The target is the DUF3642 domain-containing protein from Streptococcus.

Target sequence: MFNVAPQLFLDGTYVLERFDEVKTLTIKDGTDQLETKKYDEKIDIDSVKVNVDKQIILIGDDMKTYQLDGNQLTLTEGDGSQDIYTKQ

Starting binder: MEIEFELDGGYTVRIRLLEVYEEGGKIHYRFQVTLLDKNGNVLMTKESEIKIDVDVKLDDEQIINLMIRLARTRARIFLKKLAQ

Predicted complex (target, then binder):
């Protein structure tokens, strides 16, 4: 129990649903990725890398800060805009 | 590359890979989705796309499953619209 890695507290599947797309963020050893499905037309898969010491998540080349509060994972851009995911 | 699979009601979904290329740090898979009725008549033809970050390691089976999942959704949405 004592040696749980900090990233394991984030482990899970997080969903953000918008009018035109569903974003599914998976955080799990060896399978960290973001899937963006736009209706029935496109699927876009981005790499994901997490730095728990700095509370940063890198999605592709896009660096964001994150905050986990209960079941909500908030990703904040450099301009302050936020995406709020719900843990499944 | 061409894949076919069946839906309920005798419909066939056909996937035809049109182009694979790398751009912007992603591998792009552009493919055609065709929906056929039980008599082989074409009901719908549309293009779909999958983009995968070069740093995400997916094998061929995983990529094919993504195409099938997207094509199935497209076919089902089209069929629902026809029923309206």
């Amino acid at each position: 129990m004592f040696n749980v890695a900090p990233q394991l507290f984030l482990d899970g599947t997080y969903v953000l649903e918008r009018f035109d797309e569903v974003k599914t963020l998976t955080i799990k050893d060896g399978t960290d990725q973001l899937e963006t499905k736009k209706y029935d037309e496109k699927i876009d898969i981005d790499s994901v890398k997490v730095n728990v010491d700095k509370q940063i998540i890198l999605i592709g080349d896009d660096m964001k800060t994150y905050q986990l509060d209960g079941n909500q994972l908030t990703l904040t851009e450099g301009d302050g805009s936020q995406d709020i995911y719900t843990k499944q | 590359m061409e894949i076919e699979f069946e839906l309920d009601g005798g419909y066939t979904v056909r996937i035809r890979l049109l182009e694979v290329y790398e751009e912007g740090g992603k591998i792009h898979y552009r493919f055609q989705v065709t929906l056929l009725d039980k008599n082989g008549n074409v009901l719908m033809t549309k293009e779909s796309e999958i983009k995968i970050d070069v740093d995400v390691k997916l094998d061929d089976e995983q990529i094919i499953n993504l195409m099938i999942r997207l094509a199935r959704t497209r076919a089902r949405i089209f069929l629902k619209k026809l029923a309206q």

All structures and changes in binding described here come from computer predictions, and none was measured in the lab.

What happens when the starting binder receives E49->M + K51->Y + D53->L, all on its strand 4?

Prediction: The candidate ranks far lower, and it cannot be placed reliably on the target. The original residues pair their backbones with the target's E41, I43 and I45, joining the proteins strand to strand. Binder K51 also forms a salt bridge with target D44, and binder D53 hydrogen-bonds to target S47. Largely hydrophobic replacements probably suit this polar surface poorly.

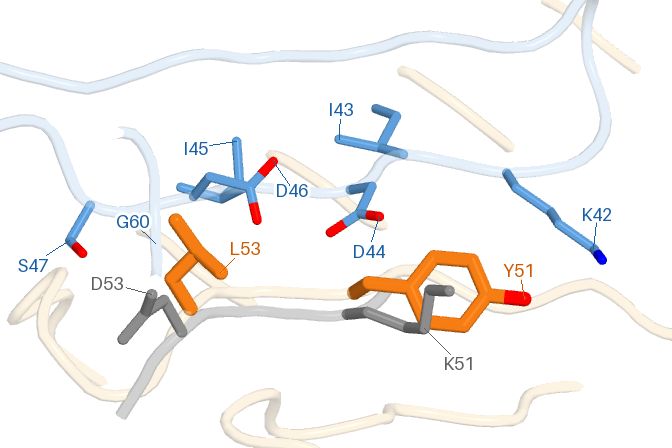
K51->Y + D53->L, laid onto the incumbent's pose near target D44, D46 and S47, with old side chains gray, new ones orange and target residues blue. In every panel, a dashed line is a polar contact in that particular model; the text goes by what most predictions agree on, which may be fewer bonds.

How does the binder fare with K51->M on strand 4 + L70->W on its helix?

Prediction: The modelled interface deteriorates sharply. Methionine keeps the backbone pairing but gives up the salt bridge to target D44. Leucine lay against target residues D40 to I43, whereas tryptophan reaches toward target K37 and Y39, and binder T73 loses its hold on target K37 and D40. The large ring may crowd the helix, although either replacement could be responsible.

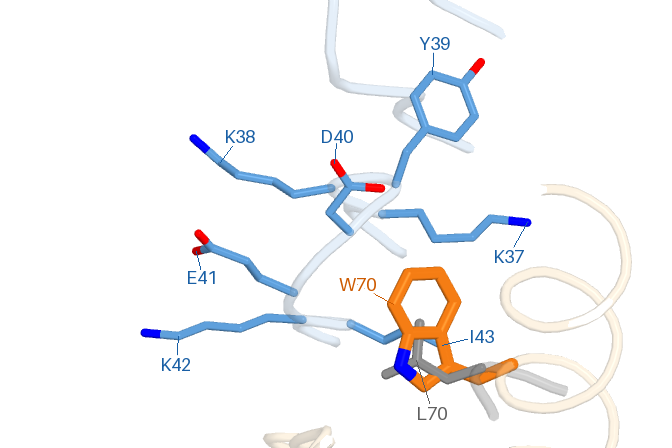
L70->W beside target residues K37 to I43.

What does I50->Q, on strand 4, do by itself?

Prediction: This is expected to be a much weaker binder, with no dependable bound arrangement. The isoleucine only grazes target I43, so its contacts do not explain the result. A hydrophobic side chain here may support the binder's own fold.

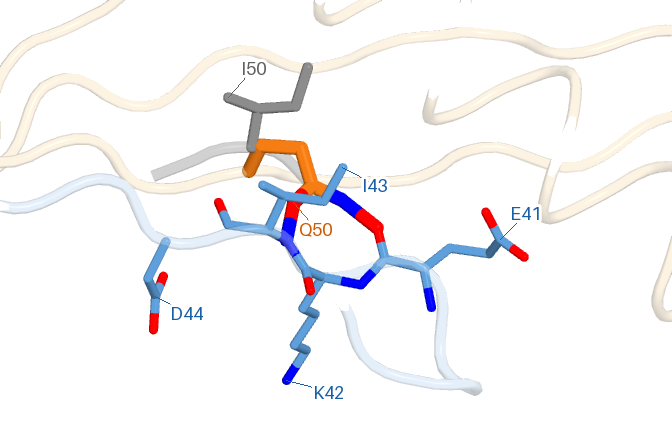
I50->Q near target residues E41 to D44.

Where does D53->E on strand 4 + L66->S on the helix rank?

Prediction: It ranks far below the incumbent. Glutamate keeps the hydrogen bonds to target I45 and S47 and still puts a negative charge near target D46, but loses aspartate's close packing. The leucine lightly brushed target E35, I43 and I45, while serine reaches only I43. Reduced cover over those isoleucines may contribute.

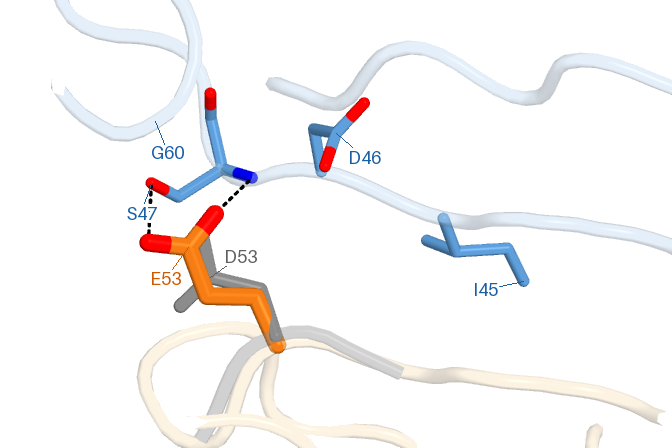
D53->E alongside target I45, D46 and S47.

What is the effect of T73->D on the helix?

Prediction: The modelled interface improves, and this candidate becomes the incumbent. Threonine hydrogen-bonded to target K37 and rested against it and target D40. Aspartate instead forms a salt bridge with that lysine. It seems a better partner than threonine, though this comparison does not establish that the charge is essential.

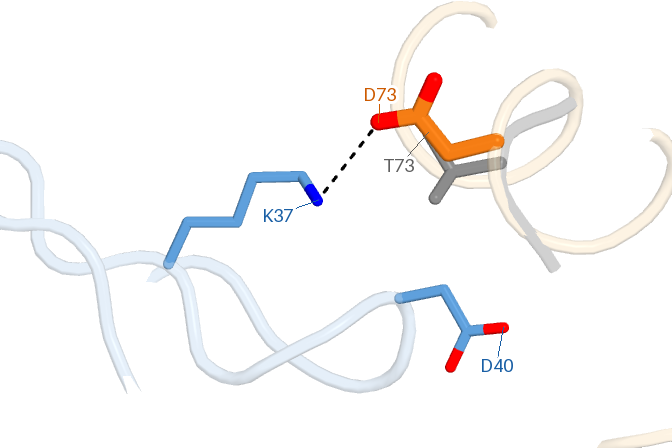
T73->D with target K37 and D40.

With D73 in the binder, what follows from K51->S + D53->R?

Prediction: Predicted affinity rises, and both replacements are carried forward. Serine preserves the backbone pairing while giving up the salt bridge to target D44. Arginine removes the negative charge beside target D46, lies against target G60 and forms a salt bridge with target D61. Elsewhere, binder S48 gains a hydrogen bond to the backbone of target D40. Better charge matching at binder position 53 is a plausible cause, but the replacements are not tested separately.

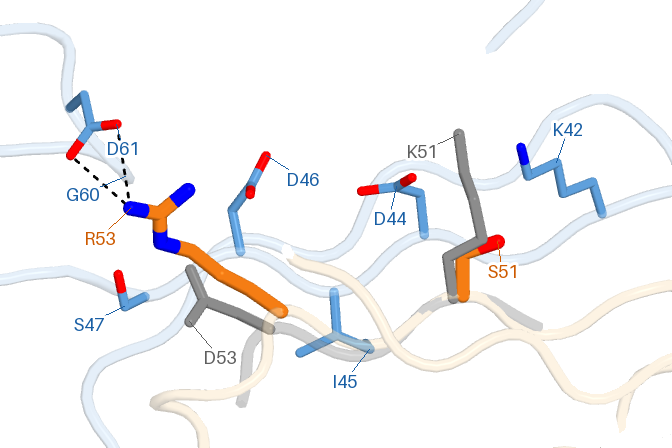
K51->S + D53->R among target D44, D46, G60 and D61.

How does R53->W + V56->W + L70->K compare with the incumbent?

Prediction: It is far inferior by the score, and its position on the target is uncertain. The arginine that paired with target D61 is gone. Binder V56, in a loop, fitted against target I45, D46 and S47, where tryptophan may be too bulky. Lysine puts a charge where leucine covered the hydrophobic target I43.

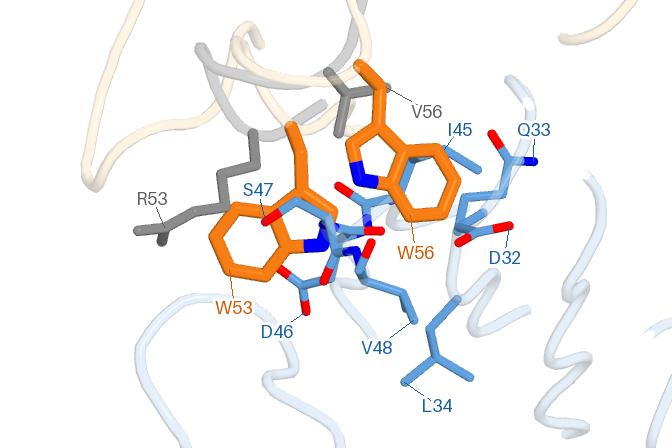
R53->W + V56->W, overlaid on the incumbent's pose near target residues I45 to V48.

What comes of I52->V on strand 4 + R69->H + L70->N on the helix?

Prediction: The candidate is expected to be a weaker binder. Valine still touches target I45, but histidine loses arginine's salt bridge to target E35. Asparagine keeps contact with target I43 and hydrogen-bonds to the backbone of target D40, which may not make up for leucine's broader packing.

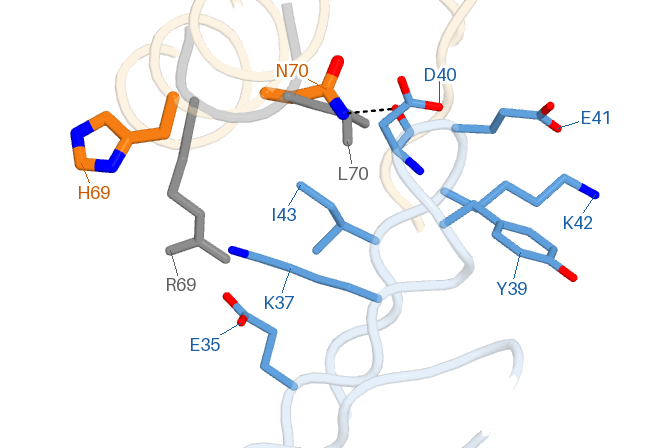
R69->H + L70->N facing target E35, D40 and I43.

What if the helix carries R69->Q + R72->A + R74->M?

Prediction: Predicted affinity falls steeply. Glutamine drops the salt bridge to target E35. Methionine still touches target D40 but cannot reproduce the salt bridges from binder R74 to target D40 and E41. Binder position 72 has no lasting target contact before or after. The helix probably benefits from positive charges facing these acidic residues.

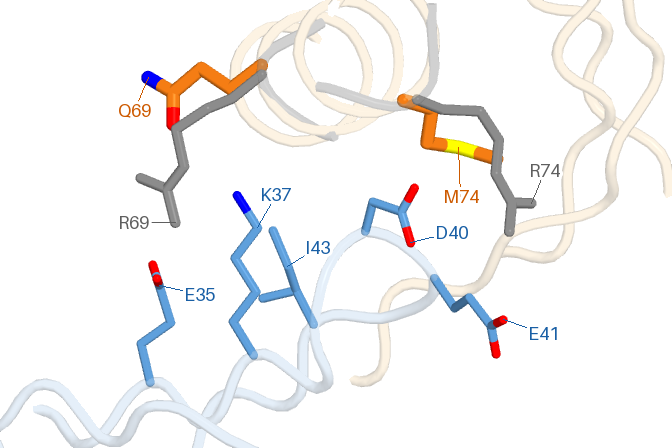
R69->Q + R74->M opposite target E35, D40 and E41.

How does the design respond to K26->G on strand 3 + R69->P?

Prediction: It ranks much lower, with no trustworthy model of the complex. The lysine formed salt bridges with target D44 and D46, and the arginine with target E35. Neither replacement can do that. Glycine can also loosen a strand and proline can break a helix, so the fold itself may suffer.

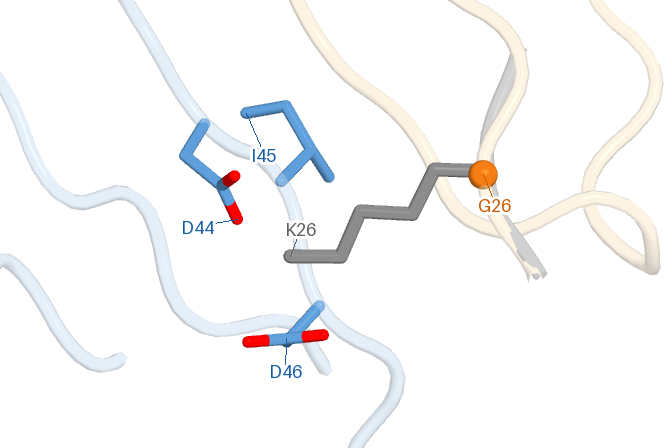
K26->G, superimposed on the incumbent's pose by target D44, I45 and D46.

What about K26->R + S48->N + I77->N, spanning strand 3, strand 4 and the helix?

Prediction: This is expected to be a stronger binder, and it takes over as the incumbent. Arginine keeps the salt bridge to target D46 and trades the one to target D44 for a hydrogen bond to the backbone of target I45. Binder N48 bonds to the backbone of target D40, as serine did, and also to that of target E41. Binder N77 hydrogen-bonds to target D40, which isoleucine merely touched. Together, these polar contacts seem to outweigh the loss of binder R74's salt bridge to target E41.

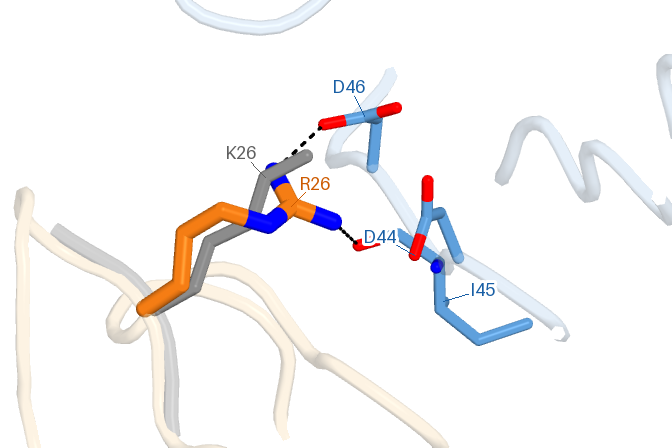
K26->R next to target D44, I45 and D46.

What results from L66->G + L70->V + D73->S on the helix?

Prediction: The modelled interface deteriorates greatly. Glycine loses leucine's contact with target I43 and I45. Valine reaches only target I43, where leucine spanned target D40 to I43. Serine turns the salt bridge with target K37 into a hydrogen bond. Thinner hydrophobic packing is the likeliest explanation.

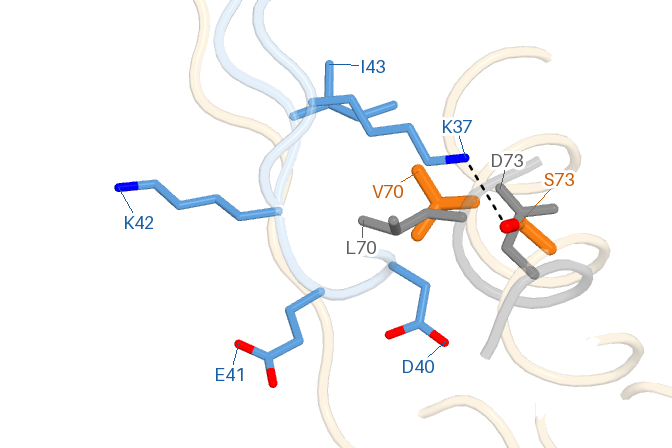
L70->V + D73->S near target K37, D40 and I43.

Where does E49->Q alone leave the design?

Prediction: It ranks about level, so the incumbent stays. Glutamine keeps the backbone pairing with target E41 and I43 and still lies against target K42, though without glutamate's salt bridge. That charge pair appears dispensable.

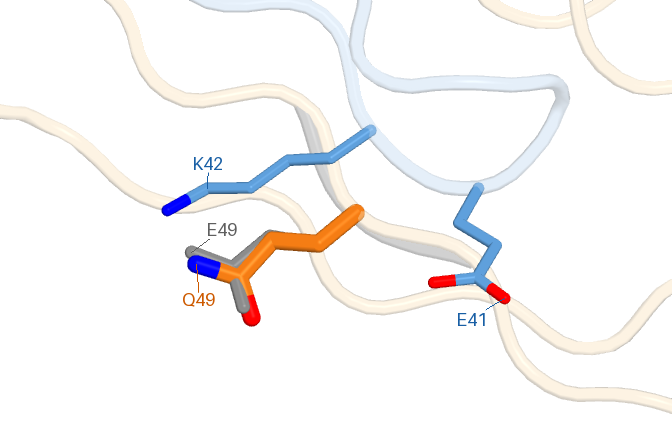
E49->Q beside target E41 and K42.

What does R26->K + S51->E + R53->D do?

Prediction: Predicted affinity drops a long way, and no convincing placement emerges. Lysine and aspartate restore starting residues, removing the arginines that paired with target D46 and D61. Glutamate replaces a serine that hydrogen-bonded to target D44. Acidic side chains at binder positions 51 and 53 would face an acidic patch, so repulsion is a reasonable inference.

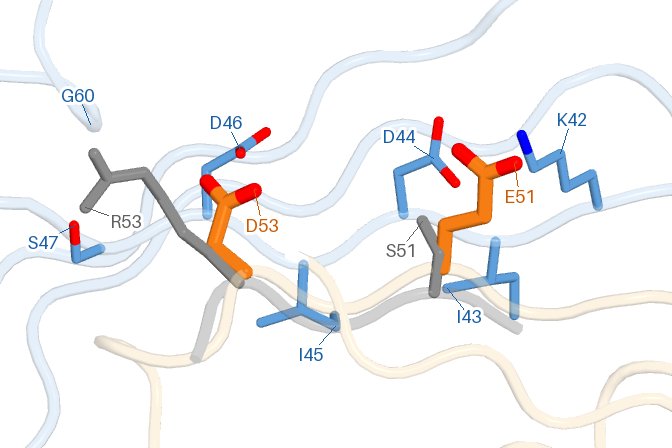
S51->E + R53->D, laid onto the incumbent's pose along target residues K42 to S47.

How do the aromatic replacements R69->Y + L70->Y fare?

Prediction: The candidate is greatly inferior by the score. Binder Y69 makes no stable target contact, so the salt bridge to target E35 is lost. Binder Y70 hydrogen-bonds to that glutamate and touches target I43, but gives up leucine's contacts with target D40 to K42. As with tryptophan earlier, a ring may fit this site poorly, though neither is tested alone.

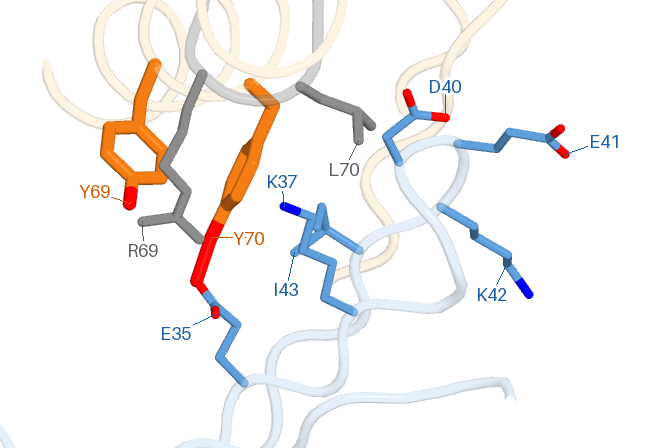
R69->Y + L70->Y with target E35, K37 and I43.

What is the outcome of E49->Q + I52->R + L70->R?

Prediction: A much weaker binder is expected, and the complex cannot be modelled with confidence. E49->Q was neutral alone, which points to the arginines. They replace side chains that covered target I45 and I43, where a long, charged group is probably costly to bury.

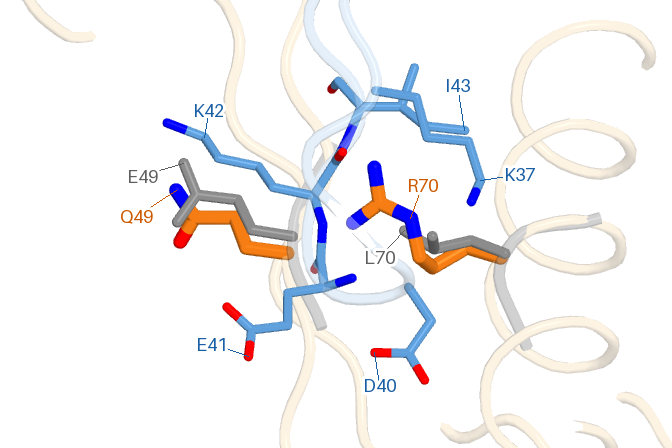
E49->Q + L70->R, overlaid on the incumbent's pose near target residues D40 to I43.

What changes with N48->Y alone?

Prediction: The candidate ranks far lower. Tyrosine still touches target E41 but loses asparagine's hydrogen bonds to the backbone of target D40 and E41. Binder L66 and L70 also lose some packing. A small polar side chain seems to suit this spot, while a bulky ring may disturb the seating of the helix.

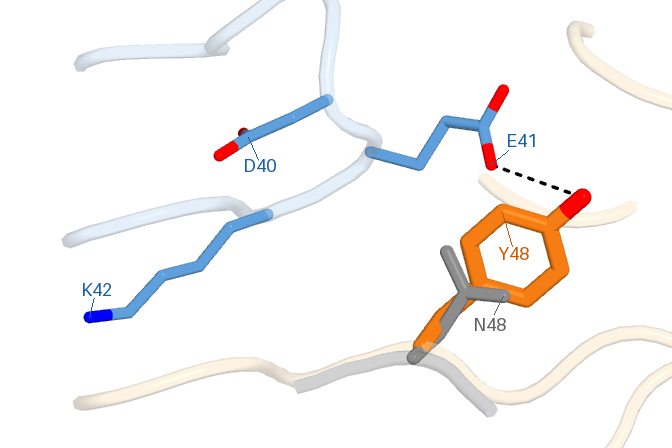
N48->Y against target D40, E41 and K42.

How does I50->V + I68->V + D73->S compare?

Prediction: Predicted affinity is essentially unchanged, and the incumbent is retained. Binder V50 grazes target I43 as isoleucine did, consistent with that position needing hydrophobic character. Binder position 68, on the helix, has no persistent target contact in either form. Serine hydrogen-bonds to target K37, apparently an adequate substitute for the salt bridge here.

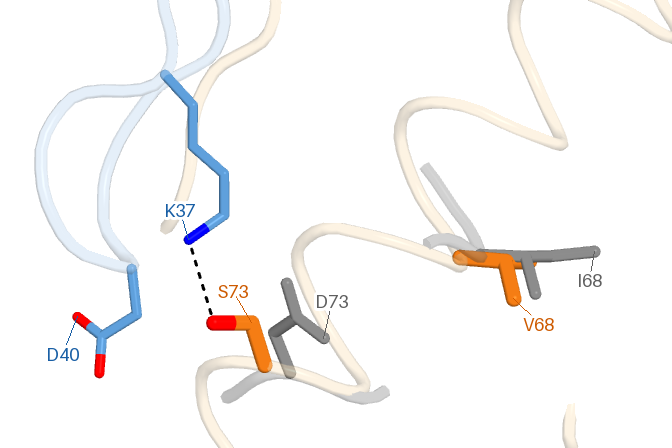
I68->V + D73->S, shown with target K37 and D40.

What happens with D73->Q by itself?

Prediction: The modelled interface holds about steady, and the replacement is not adopted. Glutamine exchanges the salt bridge with target K37 for a hydrogen bond and also rests against target D40. This suggests that, in this design, a neutral polar partner for the lysine can serve as well as a charged one.

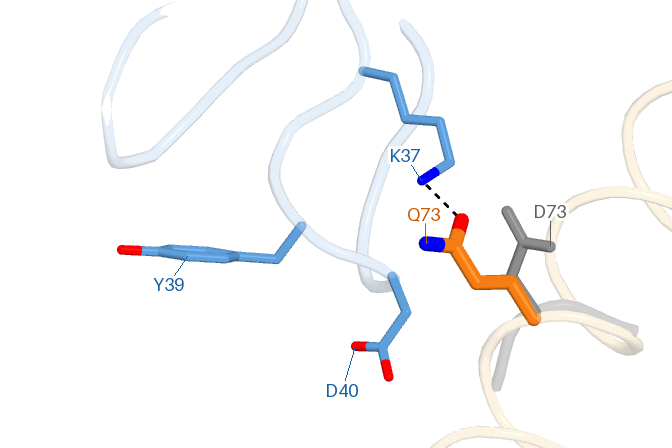
D73->Q near target K37, Y39 and D40.

The best design overall carries K26->R + S48->N + K51->S + D53->R + T73->D + I77->N. It ranks far higher than the starting binder, and its interface is predicted with confidence.

Final binder: MEIEFELDGGYTVRIRLLEVYEEGGRIHYRFQVTLLDKNGNVLMTKENEISIRVDVKLDDEQIINLMIRLARDRARNFLKKLAQ

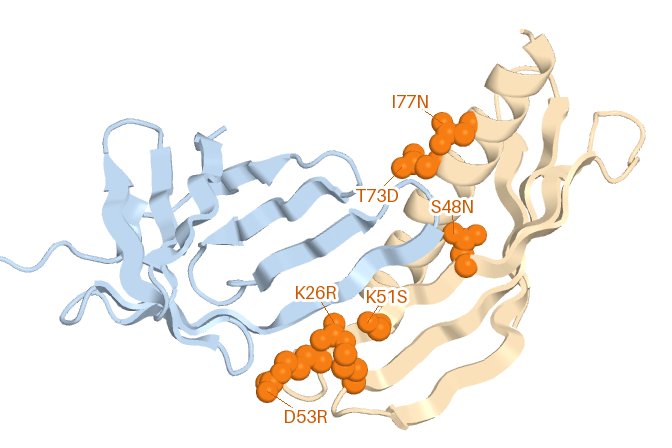
The whole final complex, with the target pale blue, the binder pale orange and side chains that differ from the start as orange spheres.

The predictions favor a binder whose strand 4 pairs its backbone, at positions 49, 51 and 53, with target E41, I43 and I45. Beside that pairing, they favor aliphatic side chains over target I43 and I45, supplied by binder I52, V56, L66 and L70. Every candidate that replaces L70 ranks lower, although each carries other replacements too. Binder position 50 appears to need a hydrophobic residue despite its slight contact.

Around this center, the predictions favor positive charges facing the target's acids: binder R26, R53, R69 and R74 meet target D46, D61, E35 and D40, respectively. Small hydrogen-bonding side chains fit at binder positions 48 and 77, near target D40, and at 51, near target D44. Binder position 73 accepts aspartate, glutamine or apparently serine opposite target K37, and position 49 accepts glutamate or glutamine.

The modelled results argue against acidic residues at binder positions 51 and 53, bulky rings at 48 and 70, and charged or very small side chains over the target's isoleucines. They also argue against removing the helix arginines that face the target.